Client: The target is gluconokinase from Agreia bicolorata.

Target sequence: MSSRVDAERGAAETPPPVIVVMGVAGSGKTTVATILANTYRADFIDAQDLHTPSNRRRLSQGIALTDHDREPWIAAVSERIGSGTRASRPLVIACSALKRTYRDRLRESGPAVFVHLVGERWQIVDRLGPVTQQRLLAPLLESQFAALEPLADDEEGFAVRVTAPVSEVVSEVVRRLAETPVPMKSKRITL

Starting minibinder: SERERRIDRLARAMFREFREFMAPFDAENGLPPSRYSREQRENWLEYFARKAERELDAEEAAAQ

The predicted pose of the binder on its target:
Amino acid sequence: MSSRVDAERGAAETPPPVIVVMGVAGSGKTTVATILANTYRADFIDAQDLHTPSNRRRLSQGIALTDHDREPWIAAVSERIGSGTRASRPLVIACSALKRTYRDRLRESGPAVFVHLVGERWQIVDRLGPVTQQRLLAPLLESQFAALEPLADDEEGFAVRVTAPVSEVVSEVVRRLAETPVPMKSKRITL
Amino acid sequence: SERERRIDRLARAMFREFREFMAPFDAENGLPPSRYSREQRENWLEYFARKAERELDAEEAAAQ
């Protein structure tokens, strides 16, 4: 499958999909996304870096962002997807992308495959660290679980359970991506 | 500046740690050791510089 999709000029007219690694806090989005980006020789973006100065100030003050506050952030992530697609550059983004409407917005900017890192609530909490830190972050995590809308059947993407060593999670993601109709180009993987 | 130098040192340390993590991952998956073009190295260092800057900003805010 993957070796066939590297054929011909089609690559120039069929840009590689952006890989969006999504999930709640503590799911390992950044870790998995950096490993994937390195493996595919792709650019890496952490969507957290794309917040406006105003949003960064609010977050630093513990102020929750509204949907209105998130609008310029979603626009910035969308622009990076569009830019990468136009340049035919492989791109992996770590982005919570918890709601369908945000995912639809990102997908409008270029083909994207969403990889949802899924874990049981207790597993995610355990990954946050010591009990004191778990207590501190629990309300935020509960808010994210409440906001989470799992990938729908009509969405390009898949879920992977985060129960094993991270290397096993990434290996499963790579395997599943190779089954995607337009897999990301990489000498290390697409051979 | 002193802040810029500290960001650079942290970013380089973070990238080194990342490469140390990748070595066993590459071996486990039958991949050759990662090698980075100048452009790839610069892109990773830019990411780690932004990460280091966020950590220093948070540290400075907490100290106030």

Consultant: Every structure and binding effect here comes from computation, not measurement.

Client: The binder's Phe18 rests against target Thr34 and Asn38. Would F18N likely compromise the hold?

Consultant: Unlikely; the predicted hold stays about the same. Asn18 makes no lasting contact, but the binder shifts, gaining some contacts and losing others, which may even out. We keep the starting design.

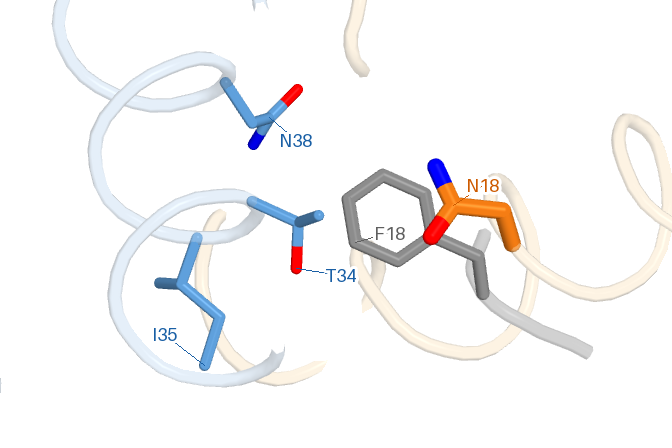
F18N near target Thr34, Ile35 and Asn38, with the old side chain gray, the new one orange and target residues blue. The close-ups each come from a single predicted structure, whose polar contacts are dashed; some don't hold up in repeat predictions, and the text doesn't count them.

Client: Binder Glu28 just grazes target Ser167. Can E28D be regarded as beneficial?

Consultant: No, it is predicted to be inconsequential. The shorter aspartate finds no steady partner, but there was probably little to lose. We leave it out.

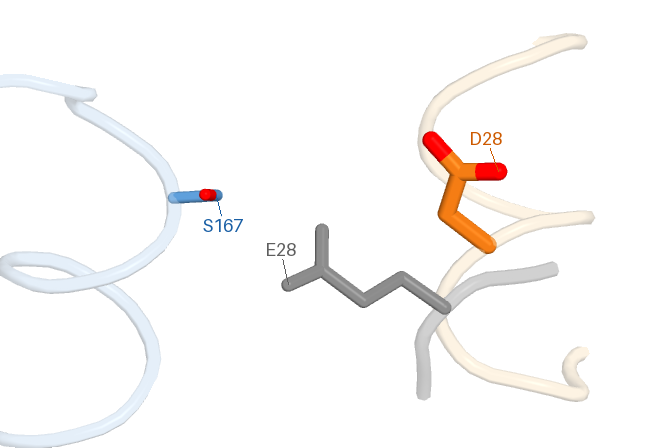
E28D beside target Ser167.

Client: Trp44, in the binder's second helix, lies against target Thr34, Ala37, Asn38 and Phe44. What is the expected effect of W44M?

Consultant: It is expected to diminish binding sharply, with no reliable placement of the binder. A slender methionine probably cannot replace the broad ring across that patch. Trp44 stays.

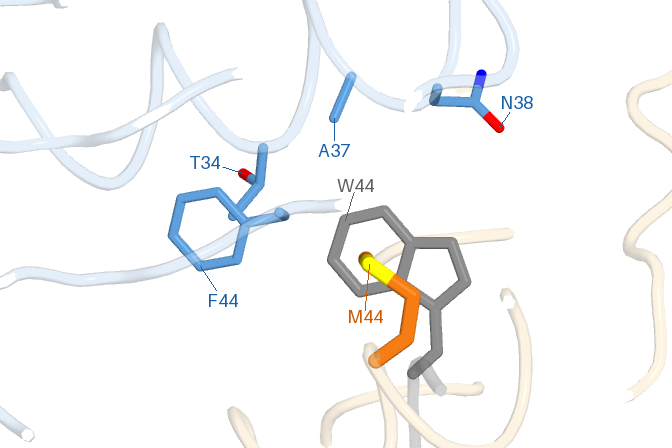
W44M with target Thr34, Ala37, Asn38 and Phe44.

Client: Binder Met22 contacts target Ile35 and Asn38, while Leu31, in the binder's loop, skims target Thr39 and Arg188. If M22Y and L31M were made, would binding suffer?

Consultant: Yes, predicted binding suffers badly, and no convincing complex emerges. Tyrosine may be too bulky there, but either mutation could be responsible. Both are dropped.

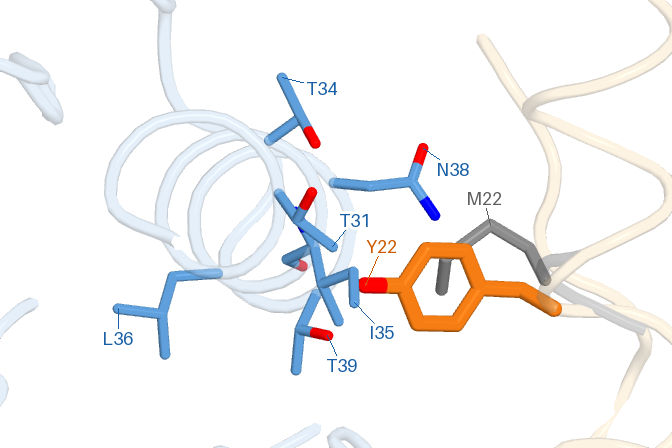
M22Y, with the variant laid onto the earlier pose, near target Ile35, Asn38 and Thr39.

Client: Ser34 in the binder's loop hydrogen-bonds to target Asn38 and Arg188. Is S34A a gain or a loss?

Consultant: A predicted gain, making it the current lead. Ala34 only brushes target Asn38 and Arg41, but binder Gln40 and Asn43 now hydrogen-bond to the target backbone at Arg41 and Phe44. Although other contacts lapse, that rearrangement may explain more than the alanine itself.

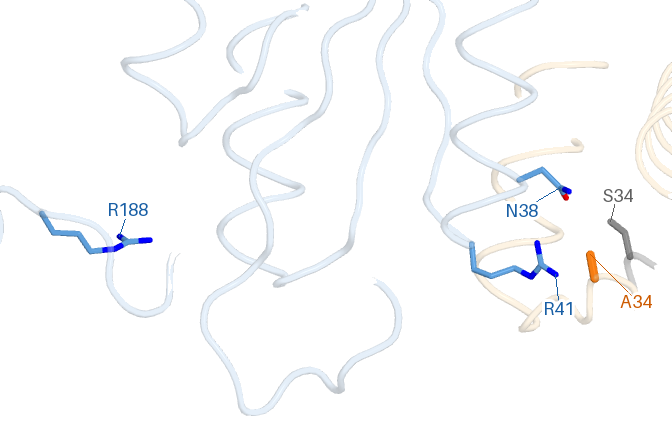
S34A with target Asn38, Arg41 and Arg188.

Client: Binder Tyr47 lies against target Phe44 and Asp46. Binder Arg50 touches target Asp49 and sits near the like-charged target Arg80. What happens if we go with Y47L and R50I?

Consultant: Modelled binding gets much weaker, with no dependable pose. The pair removes an aromatic ring and a charge beside an acidic patch, and their effects cannot be separated. Neither is kept.

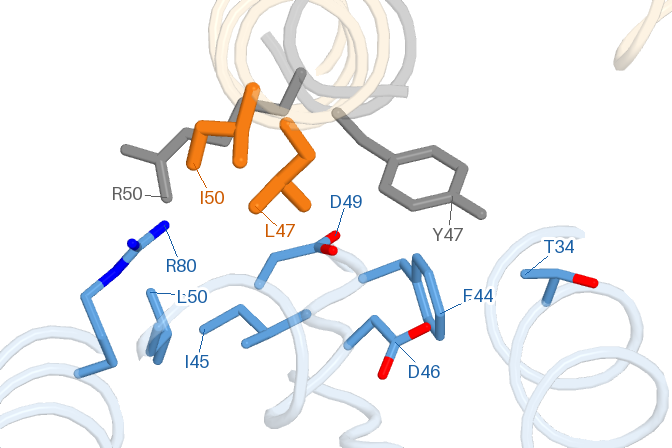
Y47L and R50I near target Phe44, Asp46, Asp49 and Arg80.

Client: Binder Phe18 meets target Thr34 and Asn38, and binder Leu31 grazes target Thr39 and Arg41. Would F18H with L31V likely compromise the hold?

Consultant: Yes, severely, by prediction. His18 keeps only target Thr34, and Val31 faintly reaches target Thr190. Since F18N was tolerated earlier, I suspect the loop mutation, though this variant cannot establish that. We discard both.

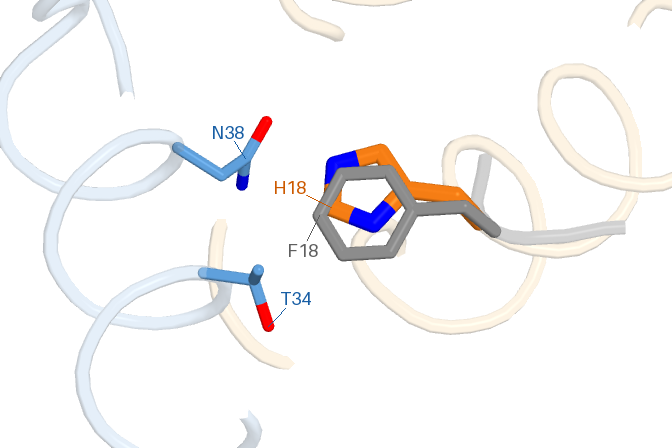
F18H beside target Thr34 and Asn38.

Client: Gly30 in the binder's loop has no steady target contact. Can G30Y be regarded as beneficial?

Consultant: No, it is predicted to be highly detrimental, leaving the binding mode uncertain. Glycine allows backbone angles that other residues resist, so the loop may need it to turn. Gly30 stays.

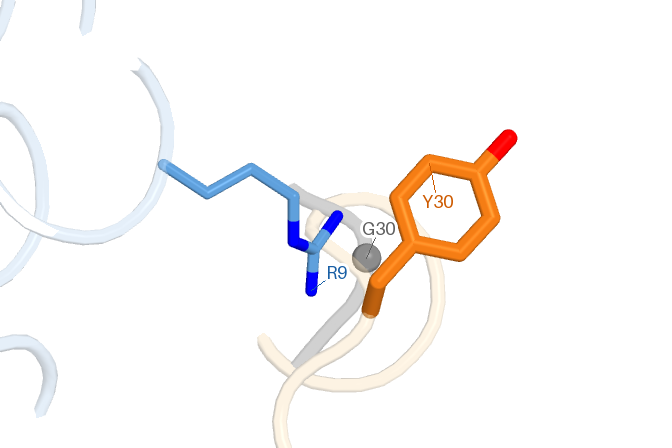
G30Y with target Arg9.

Client: Binder Tyr36 hydrogen-bonds to target Asn38. What should I expect from Y36K?

Consultant: It is expected to diminish binding. Lys36 still bonds to that asparagine, so the contacts don't explain the loss; perhaps the ring supports the binder's loop. We keep tyrosine.

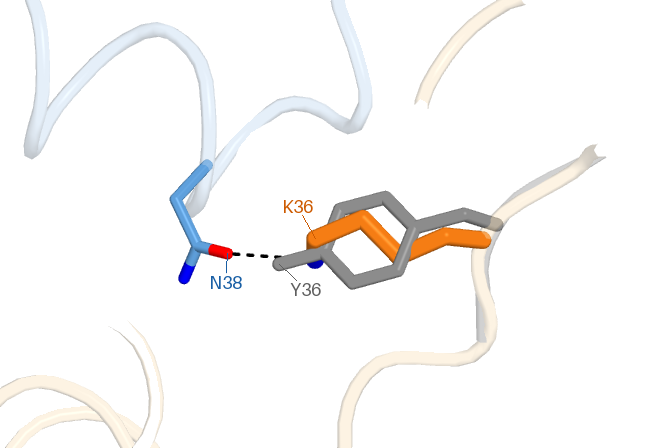
Y36K beside target Asn38.

Client: Binder Tyr47 still contacts target Phe44 and Asp46. If Y47I were made, would binding suffer?

Consultant: No, predicted binding actually improves, and this becomes the current lead. Ile47 keeps target Phe44 as the binder shifts. The backbone bonds gained with S34A disappear, but binder Phe18 reaches target Ile35, and binder Phe21 reaches target Val166 and Ser167. The compact side chain may let the first helix settle better.

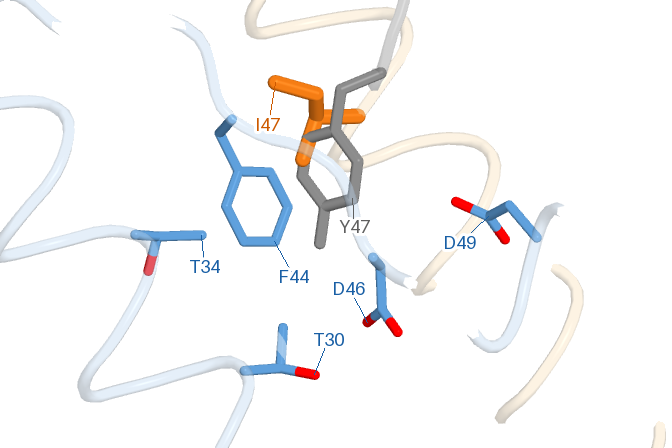
Y47I near target Thr34, Phe44, Asp46 and Asp49.

Client: Binder Arg54 forms salt bridges with target Asp46 and Asp49 and leans on target Gln48. Is R54M a gain or a loss?

Consultant: A large predicted loss, with no trustworthy docking. Methionine offers length without charge, so pairing with those aspartates probably anchors this helix. Arg54 stays.

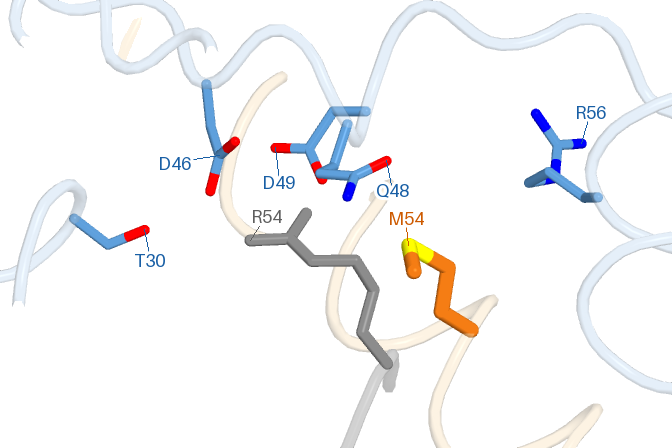
R54M with target Asp46, Gln48 and Asp49.

Client: Binder Leu31 has only slight contact with target Thr39. What happens with L31A?

Consultant: Computed binding gets much weaker. Ala31 grazes target Arg188, binder Asn29 gains target Ile189, and binder Tyr36 stops resting against target Asn38. Such small changes hardly explain the drop; leucine may brace the loop, so we retain it.

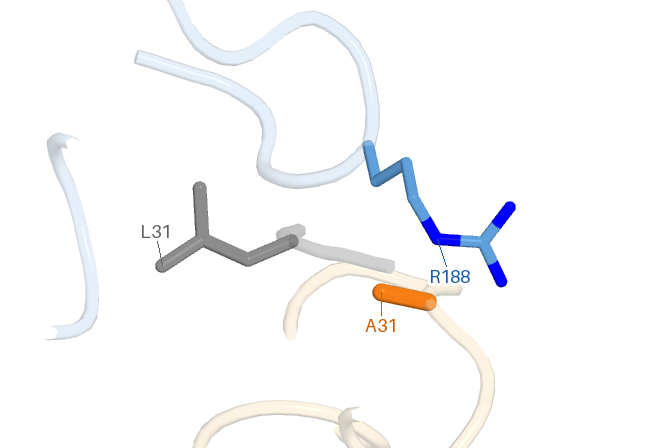
L31A near target Arg188, with the old binder laid onto the new pose.

Client: Binder Phe18 now covers target Thr34, Ile35 and Asn38, while binder Leu31 skims target Thr39. Would F18H with L31Q likely compromise the hold?

Consultant: Yes, the predicted hold is far poorer, with no credible pose. Losing leucine could suffice, given L31A, although histidine may contribute. Neither goes forward.

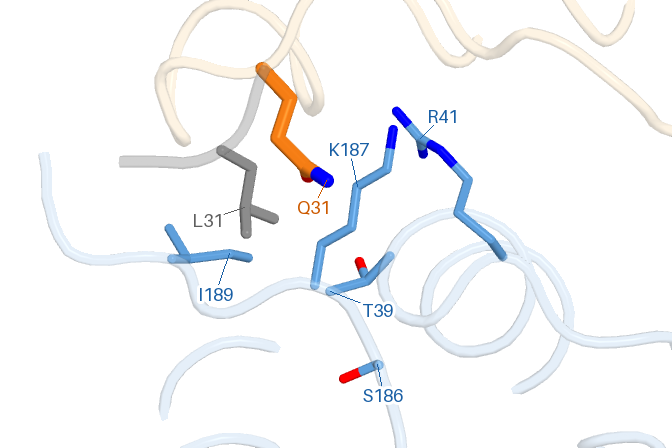
L31Q near target Thr39, Arg41 and Ile189.

Client: Binder Met22 sits against target Ile35 and Asn38, and binder Ala34 brushes that same asparagine. Can M22Q with A34S be regarded as beneficial?

Consultant: Yes, the pair is predicted to be beneficial and becomes the current lead. Gln22 hydrogen-bonds to target Asn38 and Thr39, and the restored Ser34 bonds to Asn38 too. Glutamine plausibly suits this polar edge by adding an amide at similar length. Alanine was favored at 34 earlier, so that preference may depend on context; neither mutation earns sole credit.

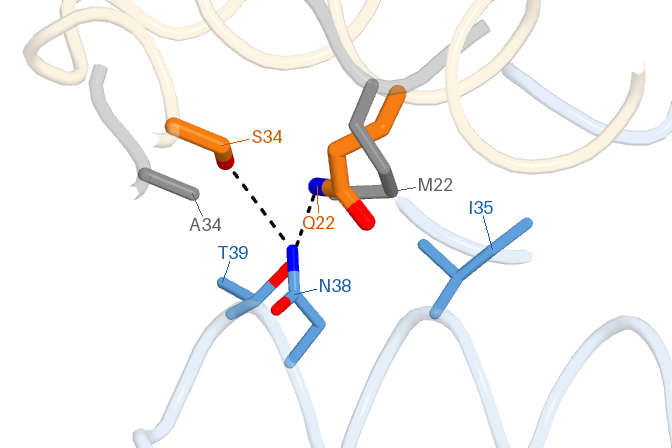
M22Q and A34S with target Ile35, Asn38 and Thr39.

Client: Binder Phe21 contacts target Ile35 and Val166, and binder Ala58 lightly touches target Ser60 and Leu136. What is the expected effect of F21L with A58I?

Consultant: They are expected to enhance binding, and both enter the current lead. Leu21 keeps target Val166, Ile58 nestles against target Ser60, Gln133 and Leu137, and binder Phe25 regains target Ser167. Isoleucine may fill space that alanine left open, though the mutations are not assessed separately.

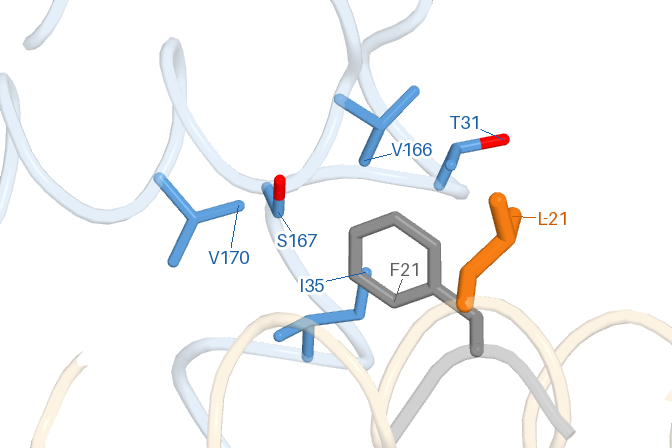
F21L near target Ile35, Val166 and Ser167.

Client: Binder Glu28 now hydrogen-bonds to target Ser167, and binder Arg50 forms a salt bridge with target Asp49. If E28T and R50E were made, would binding suffer?

Consultant: No, predicted binding holds roughly steady. Thr28 grazes target Ser171, and Glu50 still touches target Asp49 despite their like charges. The contacts don't explain this tolerance, though binder Arg54 may supply enough charge pairing. Neither mutation is adopted.

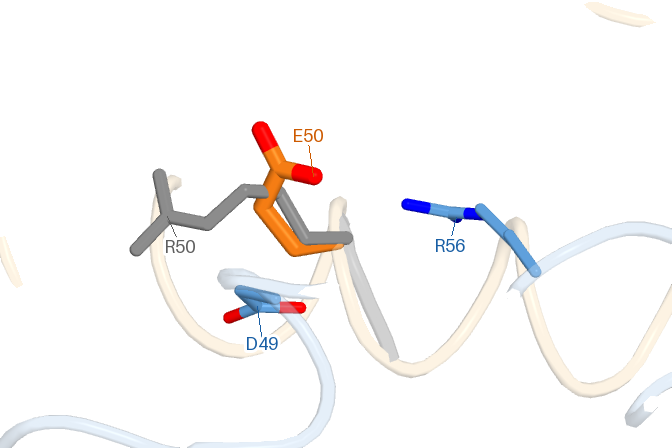
R50E with target Asp49 and Arg56.

Client: Which design is best overall?

Consultant: The one carrying F21L, M22Q, Y47I and A58I, with its original Ser34 restored. It is predicted to bind far better than the start, with a confidently modelled interface.

Final sequence: SERERRIDRLARAMFREFRELQAPFDAENGLPPSRYSREQRENWLEIFARKAERELDIEEAAAQ

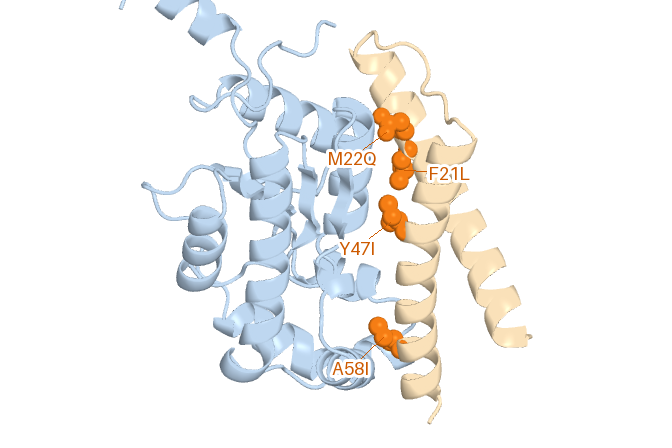
The final complex, with the target pale blue, the binder pale orange and side chains differing from the start as orange spheres.

Client: What does this target want from a binder?

Consultant: The predictions favor a broad aromatic at binder position 44, over target Thr34, Asn38 and Phe44, and a positive charge at 54, facing target Asp46 and Asp49. Beside them, compact hydrophobic Ile47 suits target Phe44. In the first helix, Phe18, Leu21 and Phe25 cover the surface around target Ile35, Val166 and Val170, though Phe25 is never varied and Phe18 is replaceable in the starting design.

On evidence from paired mutations, the predictions also favor hydrogen-bonding side chains at binder positions 22 and 34 around target Asn38, and a larger hydrophobe at 58 near target Leu137. Binder positions 28 and 50 look more forgiving, although R50I appears in a pair that fares badly.

They argue against methionine at 44 or 54, and against replacing the binder's Gly30, Leu31 or Tyr36, loop residues that seem to matter more than their sparse target contacts suggest.